Designing a helical minibinder against a Chryseobacterium ABC transporter permease

The site on this Chryseobacterium ABC transporter permease posed a mixed chemical problem. Its loops, helices and strands presented hydrophobic side chains alongside glutamates and exposed backbone, so a binder had to cover greasy surface without leaving polar groups buried and unpaired. All structures and outcomes here were computed, so they are predictions of binding and not measurements.

Target sequence: MELKEDNIINIHHFLPHREPMLMADYILELTPENVITSFVITSDNIFVQNDQFVEAGLIEHSAQTSSSILGQSFFANPESNTKVIGFITNIKKIEIFGLPKVGDKIISKASLISQYENICNIFCETFLGEQLLIRTEISLFIQELKS

Starting binder: GPLREAMRELLNVFARAIIEFNKKGDDELYSVAIEFYNQARQLALQDFTKDSIEELHEEFKKAMKAAEENQ

Backbone model:
Amino acid sequence: MELKEDNIINIHHFLPHREPMLMADYILELTPENVITSFVITSDNIFVQNDQFVEAGLIEHSAQTSSSILGQSFFANPESNTKVIGFITNIKKIEIFGLPKVGDKIISKASLISQYENICNIFCETFLGEQLLIRTEISLFIQELKS
Amino acid sequence: GPLREAMRELLNVFARAIIEFNKKGDDELYSVAIEFYNQARQLALQDFTKDSIEELHEEFKKAMKAAEENQ
Repeated sequence: MELKEDNIINIHHFLPHREPMLMADYILELTPENVITSFVITSDNIFVQNDQFVEAGLIEHSAQTSSSILGQSFFANPESNTKVIGFITNIKKIEIFGLPKVGDKIISKASLISQYENICNIFCETFLGEQLLIRTEISLFIQELKS
Repeated sequence: GPLREAMRELLNVFARAIIEFNKKGDDELYSVAIEFYNQARQLALQDFTKDSIEELHEEFKKAMKAAEENQ
């Protein structure tokens, strides 16, 4: 699935997170191994301090972006009303190069590195325009949430 | 509110520890910081309390002290 306006998906369809802990807005691209998300930093966001989105916010945004790769197989299953959550088992690398401010729109690109059963390793980078803000390598345990 | 602010502060304390120990190349302390950030993140998805925040912070301090003594 490529980046087109008619393919934009609200991320809350893939994740169980809700306000105030929802740290991503839309999925702009979704393939079996890749996802691109967008997020606008608002003044009422829990991780905003002095108009700046703090380090923990970028880390949580990265984790939620990475987790959204996992939900696509369940989203495509018409017989299931199951949501998927990725529990963080490890964050292997975190490199932060800058923090966005209120009003900024950040774009994150996550790639599936490997998957063994319910454990996934995912590489994620977040950008403000061309500026790299954070790079992560996250290990997730995938669990079904049944209603 | 004050409870959400306490959770934000806890999460950011652990996140900044990850960044610091990554820069210093201190692999054991880095590992502890990542583990505790992961625990705080999971706690934040639940009905957390001031007591649960304080308990996790105290466990972090103990784990950091133990890791420093092994260096």

The binder had 71 residues and met the target with its first two helices. Each candidate was made from, and compared with, the best design so far, called the parent.

1. Y30->K replaced a tyrosine on binder helix 2 that only grazed target I91, K92 and I94. Predicted affinity rose sharply, and the candidate became the parent. The lysine hydrogen-bonded to the backbone of target I91, while binder M7, I19 and L45 gained contacts with target I46, I94 and M21, respectively. A flexible donor probably suited the exposed strand better than a bulky ring, and may have let both helices settle.

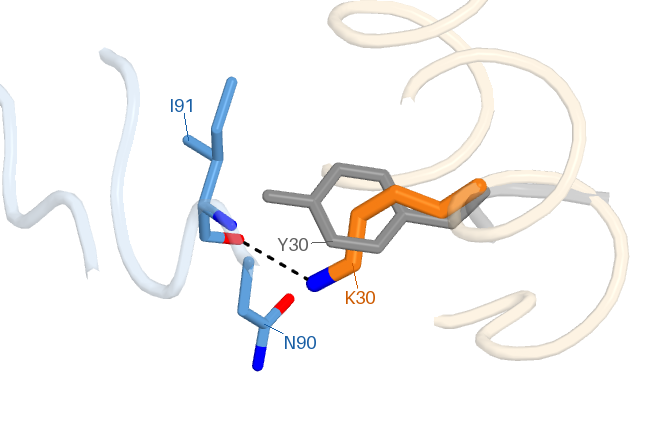
Y30->K beside target N90 and I91, with the old binder laid onto the new pose, the old side chain gray, the new one orange and target residues blue. Dashes in these pictures mark polar contacts in a single prediction; the text follows the consensus of the predictions, so the two can differ.

2. A15->I + Y37->V changed a helix 1 alanine resting on target A56 and a helix 2 tyrosine that lay against target I59 and I88, with hydrogen bonds to E60 and the A56 backbone. The predicted effect was negative, and the parent stayed. The isoleucine reached target I59 as well as A56, but the valine merely brushed I88. Losing the ring's coverage was a plausible cause, although crowding at position 15 could not be excluded.

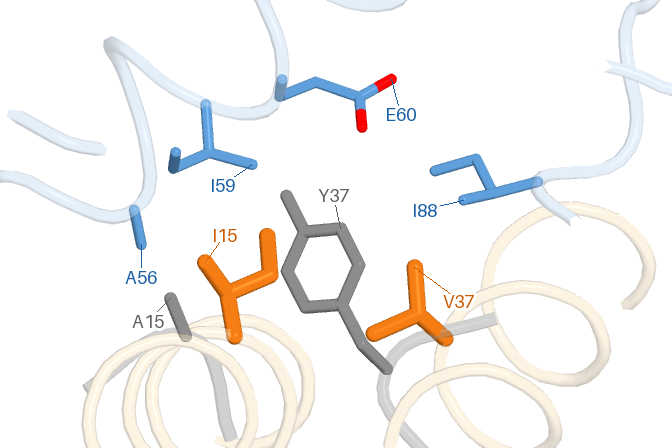
A15->I + Y37->V with target A56, I59, E60 and I88.

3. N12->P + K30->M altered a helix 1 asparagine that touched target V54 and A56 and bonded to the A56 backbone, along with the lysine bonded to the target I91 backbone. Computed binding went down steeply, and the pair was discarded. The proline contacted target F47 instead, and the methionine touched I91 without bonding to it. Neither side chain could donate a hydrogen bond, and proline may also have distorted the helix, so either could have been responsible.

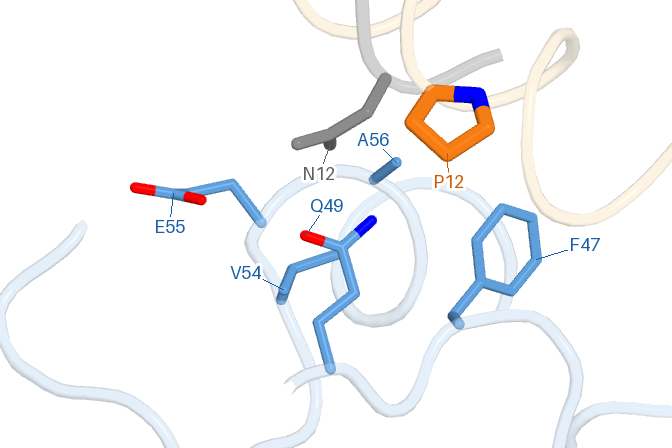
N12->P with target F47, Q49, V54, E55 and A56.

4. L11->M + N38->E exchanged a helix 1 leucine lying against target M21 and F47, and a helix 2 asparagine that contacted target I88 and bonded to its backbone. The calculation strongly disfavored this candidate, and it was dropped. No reliable binding arrangement emerged, leaving no new contacts to inspect. Methionine was the milder change chemically, so I suspected the carboxylate placed against the target strand, but the pair could not settle that.

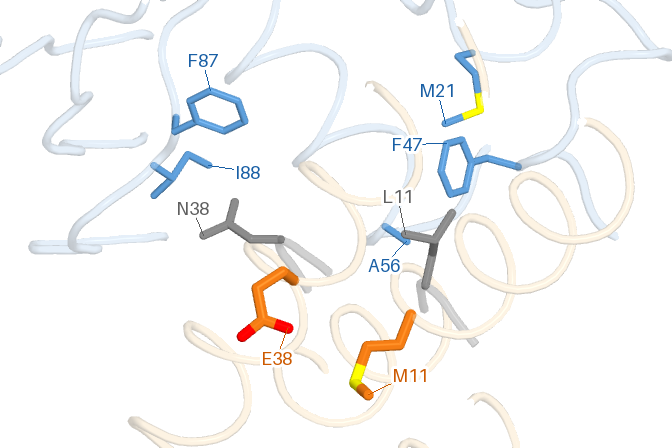
L11->M + N38->E with target M21, F47, A56, F87 and I88.

5. L11->F + N70->A changed the same leucine at target M21 and F47, plus a helix 3 asparagine with no persistent target contact. The predicted effect was positive, and both substitutions were carried forward. The phenylalanine kept the leucine's partners, and the alanine remained off the interface. Binder R8 gained a hydrogen bond to the target I46 backbone, while binder R16 lost its salt bridge to target E55. The ring may have filled the patch better, or alanine may have steadied its helix; the contacts did not decide between them.

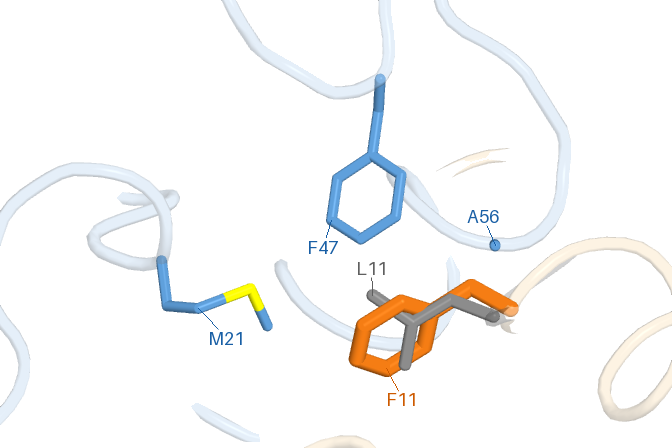
L11->F with target M21, F47 and A56.

6. N38->H acted alone on the asparagine that touched target I88 and bonded to its backbone. Predicted affinity fell, so asparagine was retained. Histidine preserved the bond and also reached target F87. New polar contacts appeared elsewhere, but binder R4, I34 and Y37 lost their contacts with target I46, I91 and I59, respectively. The larger ring seemed to keep its own bond at the expense of the wider fit.

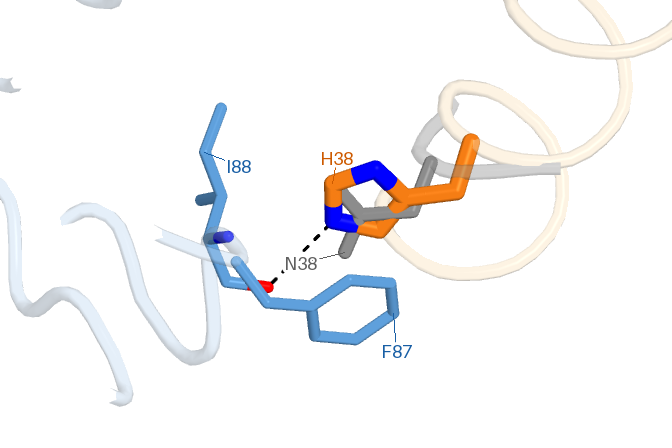
N38->H with target F87 and I88.

7. I34->M + Y37->R replaced a helix 2 isoleucine spanning target I88, N90 and I91, and the tyrosine that covered target I59 and I88 and bonded to the A56 backbone. This was predicted to be severely damaging, and the parent stood. The methionine touched target T89 and N90, and the arginine formed a salt bridge with target E60. Binder I18 lost target I91, and binder N38 and R41 lost their packing against target I88. The charge pair apparently could not repay so much lost hydrophobic contact.

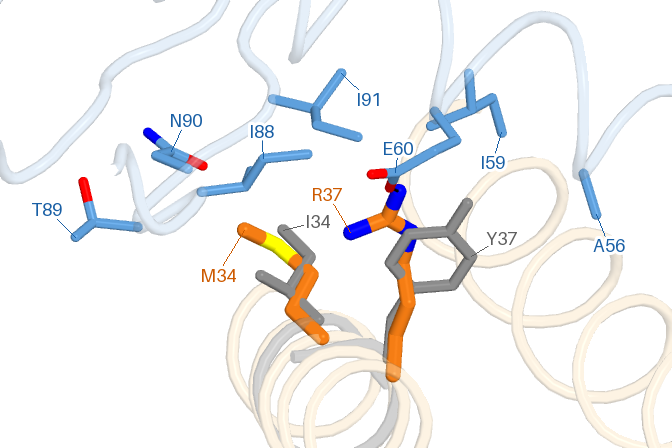
I34->M + Y37->R with target A56, I59, E60 and I88 through I91.

8. R4->K changed an arginine near the start of helix 1 that leaned on target I46 and bonded to the backbone of target D44. Computed binding held about level, and the parent was kept. Lysine maintained the I46 contact without the hydrogen bond, suggesting that this peripheral bond contributed little.

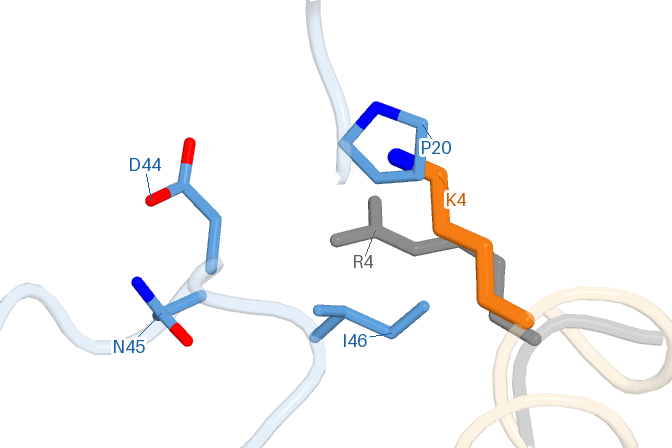
R4->K with target P20, D44, N45 and I46.

9. A15->G removed the binder methyl group that rested on target A56. The substitution was predicted to be tolerated but brought no advantage, so alanine stayed. Glycine came only faintly into contact with target I59, and binder Y37 gained a bond to the target E60 backbone. The methyl was probably a minor part of the interface.

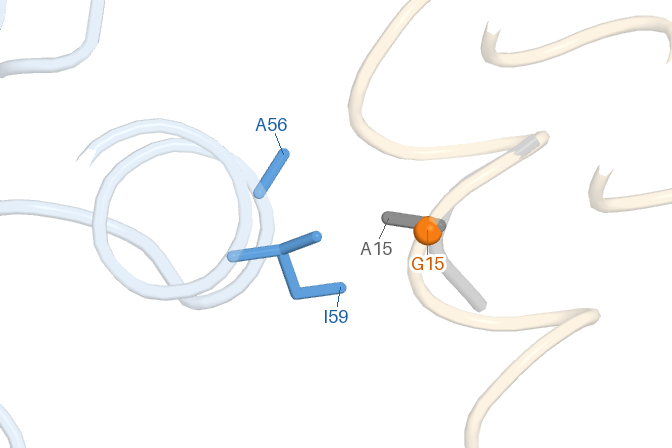
A15->G with target A56 and I59.

10. N12->Q lengthened an asparagine that, in this parent, only skimmed target Q49, V54 and A56. It was predicted to be advantageous, and the candidate became the parent. Glutamine lay against target V54 and A56 and hydrogen-bonded to E55 and to the backbones of E55 and A56. Nearby, binder R8 reached target V54 and binder E9 bonded to target Q49. The extra methylene likely brought the amide within comfortable range of its partners.

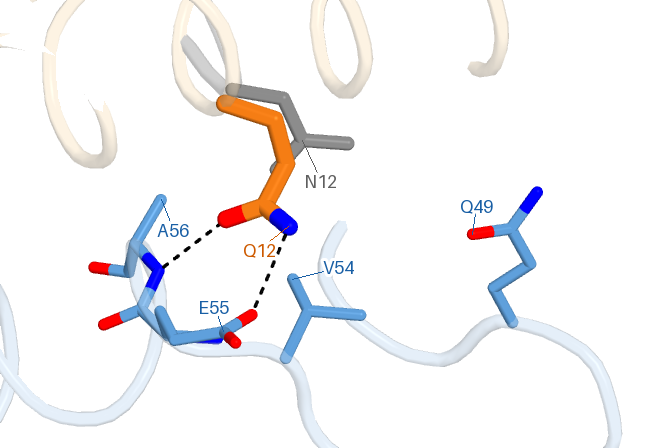
N12->Q with target Q49, V54, E55 and A56.

11. F11->I + I19->Y changed the phenylalanine at target M21 and F47 and a helix 1 isoleucine nestled against target E55, I94 and I96. Predicted affinity fell a long way, and neither was kept. The new isoleucine retained both partners, but the tyrosine held only target I94. Binder M7 lost target I46, and binder R8 lost target V54 and its bond to the V48 backbone. An oversized ring at 19 or a beta-branched residue at 11 could each have unseated helix 1.

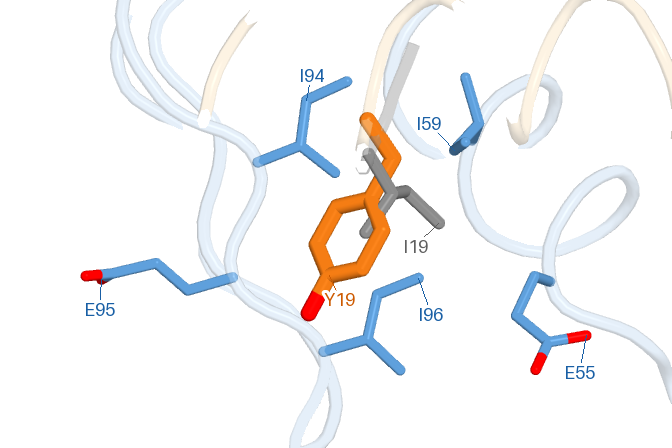
I19->Y with target E55, I59, I94, E95 and I96.

12. N38->D swapped an amide for a carboxylate where the binder touched target F87 and I88 and bonded to the I88 backbone. The predicted effect was strongly negative, and the parent remained. As in candidate 4, the binder could not be placed with confidence. Because aspartate nearly matches asparagine in shape, the likely cause was losing a hydrogen-bond donor and burying a charge. Histidine, which could still donate, had done less predicted harm.

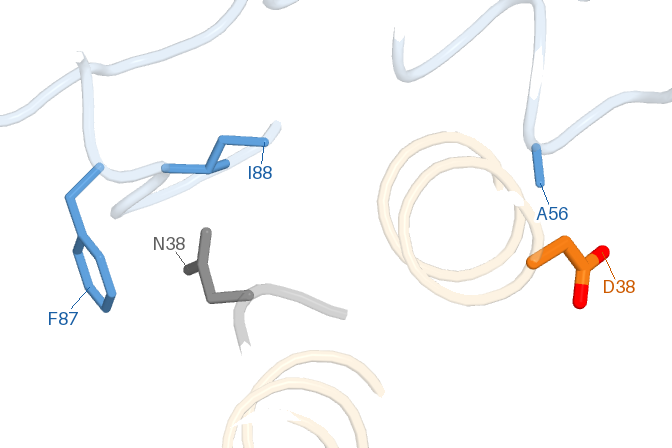
N38->D with target A56, F87 and I88.

13. A44->I enlarged a helix 2 alanine that touched target M21. Predicted affinity scarcely moved, and the substitution was not adopted. Isoleucine reached target P20 and I46 as well, so there was room here, but the added contacts did not translate into a computed gain.

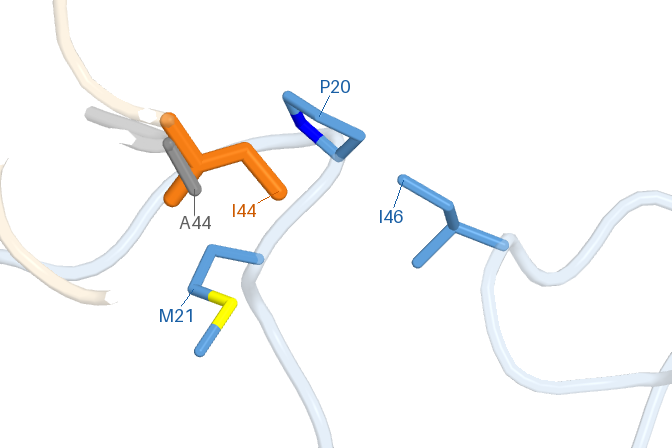
A44->I with target P20, M21 and I46.

14. I34->V shortened the binder residue lying across target I88, N90 and I91. The calculation was indifferent, and isoleucine stayed. Valine gave up I88 but held N90 and I91, with a few contacts traded elsewhere. A smaller branched hydrophobe appeared sufficient against this strand.

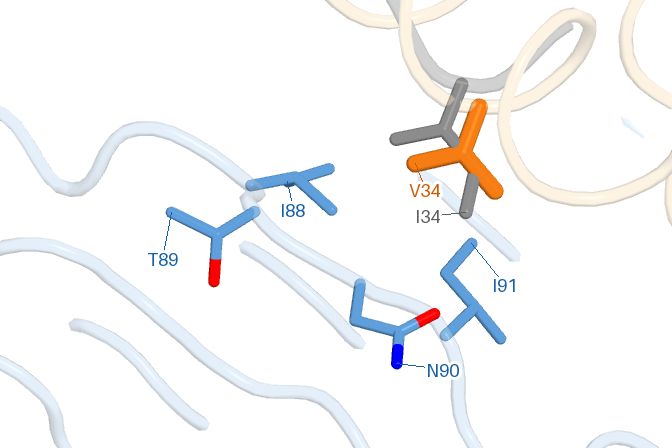
I34->V with target I88, T89, N90 and I91.

15. F11->L restored the original residue at the position facing target M21 and F47. Computed binding was essentially unchanged, and the parent kept its phenylalanine. Leucine touched the same partners. With binder Q12 in place, at least, the ring was dispensable, which cautioned against crediting it alone for candidate 5.

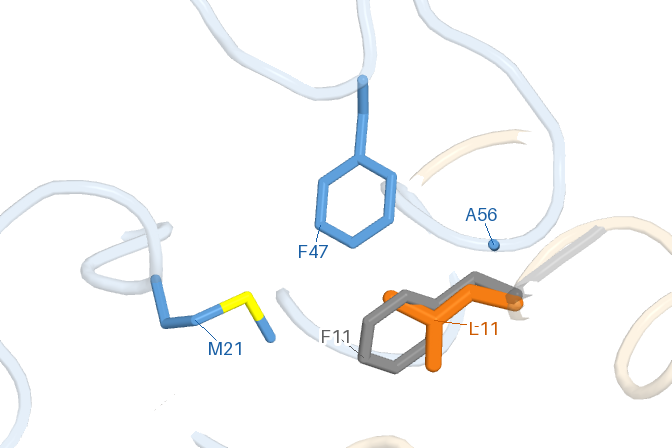
F11->L with target M21, F47 and A56.

16. R41->K replaced a helix 2 arginine that contacted target E60 and I88, formed a salt bridge with E60 and bonded to the G86 backbone. The change was predicted to be neutral and was not carried forward. Lysine kept the salt bridge while losing I88 and G86. The charge pairing may have been what mattered, though no uncharged residue was tested.

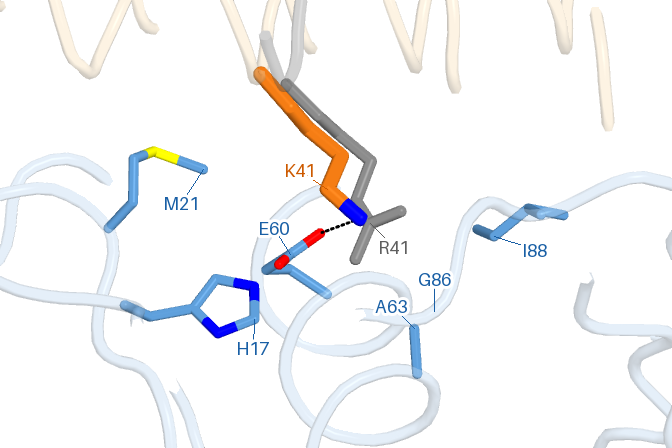
R41->K with target H17, M21, E60, A63, G86 and I88.

17. R4->K + Y37->F changed the arginine at target I46 and the tyrosine that covered target I59 and I88 and bonded to the A56 and E60 backbones. The pair was predicted to be tolerated, without displacing the parent. Lysine still touched target I46, and phenylalanine contacted target A56, I59 and I88 without those bonds. Considered with the valine and arginine candidates, this suggested that the ring mattered more than its hydroxyl.

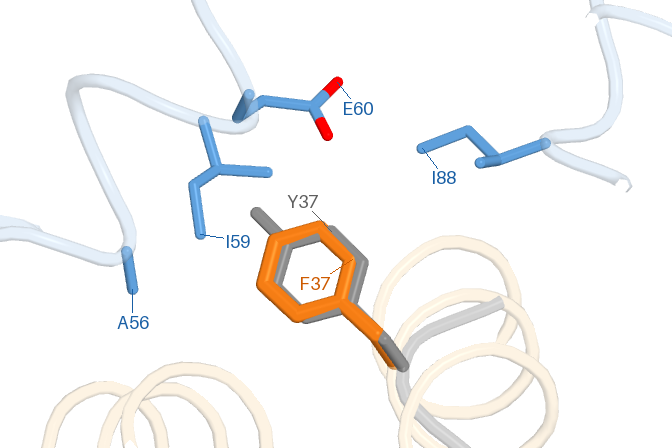
Y37->F with target A56, I59, E60 and I88.

The best design was candidate 10, carrying Y30->K + L11->F + N70->A + N12->Q. Its predicted binding was far better than that of the starting binder, and its interface was modelled with confidence.

Final binder: GPLREAMRELFQVFARAIIEFNKKGDDELKSVAIEFYNQARQLALQDFTKDSIEELHEEFKKAMKAAEEAQ

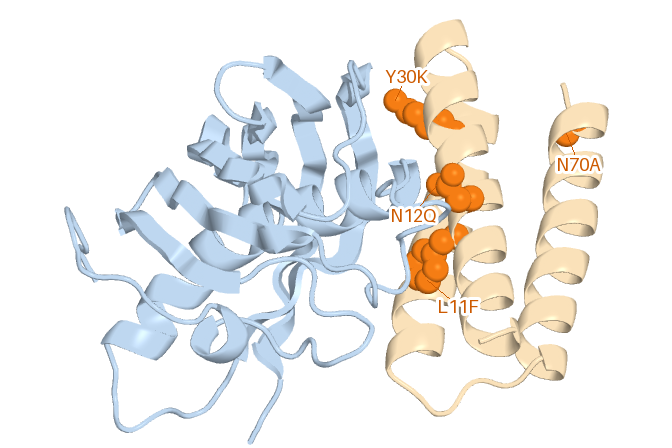
The final complex, with the target pale blue, the binder pale orange and side chains that differ from the start shown as orange spheres.

For this target, the predictions favored hydrophobic coverage combined with well-placed hydrogen-bond donors. The clearest polar preferences were lysine at binder position 30 for the target I91 backbone, asparagine at 38 for the I88 backbone, and glutamine at 12 for E55 and A56. Around these, the calculations supported an aromatic ring at binder 37 over target I59 and I88, leucine or phenylalanine at 11 against M21 and F47, isoleucine or valine at 34 along the strand, and arginine or lysine at 41 opposite E60. Binder positions 4, 15 and 44 showed some latitude.

The predictions argued most directly against an acid at binder 38, and less strongly against histidine there. Proline at 12, methionine at 30 or 34, isoleucine at 11 or 15, tyrosine at 19, and valine or arginine at 37 appeared only in disfavored pairs, so each remained a suspect without being individually established as harmful.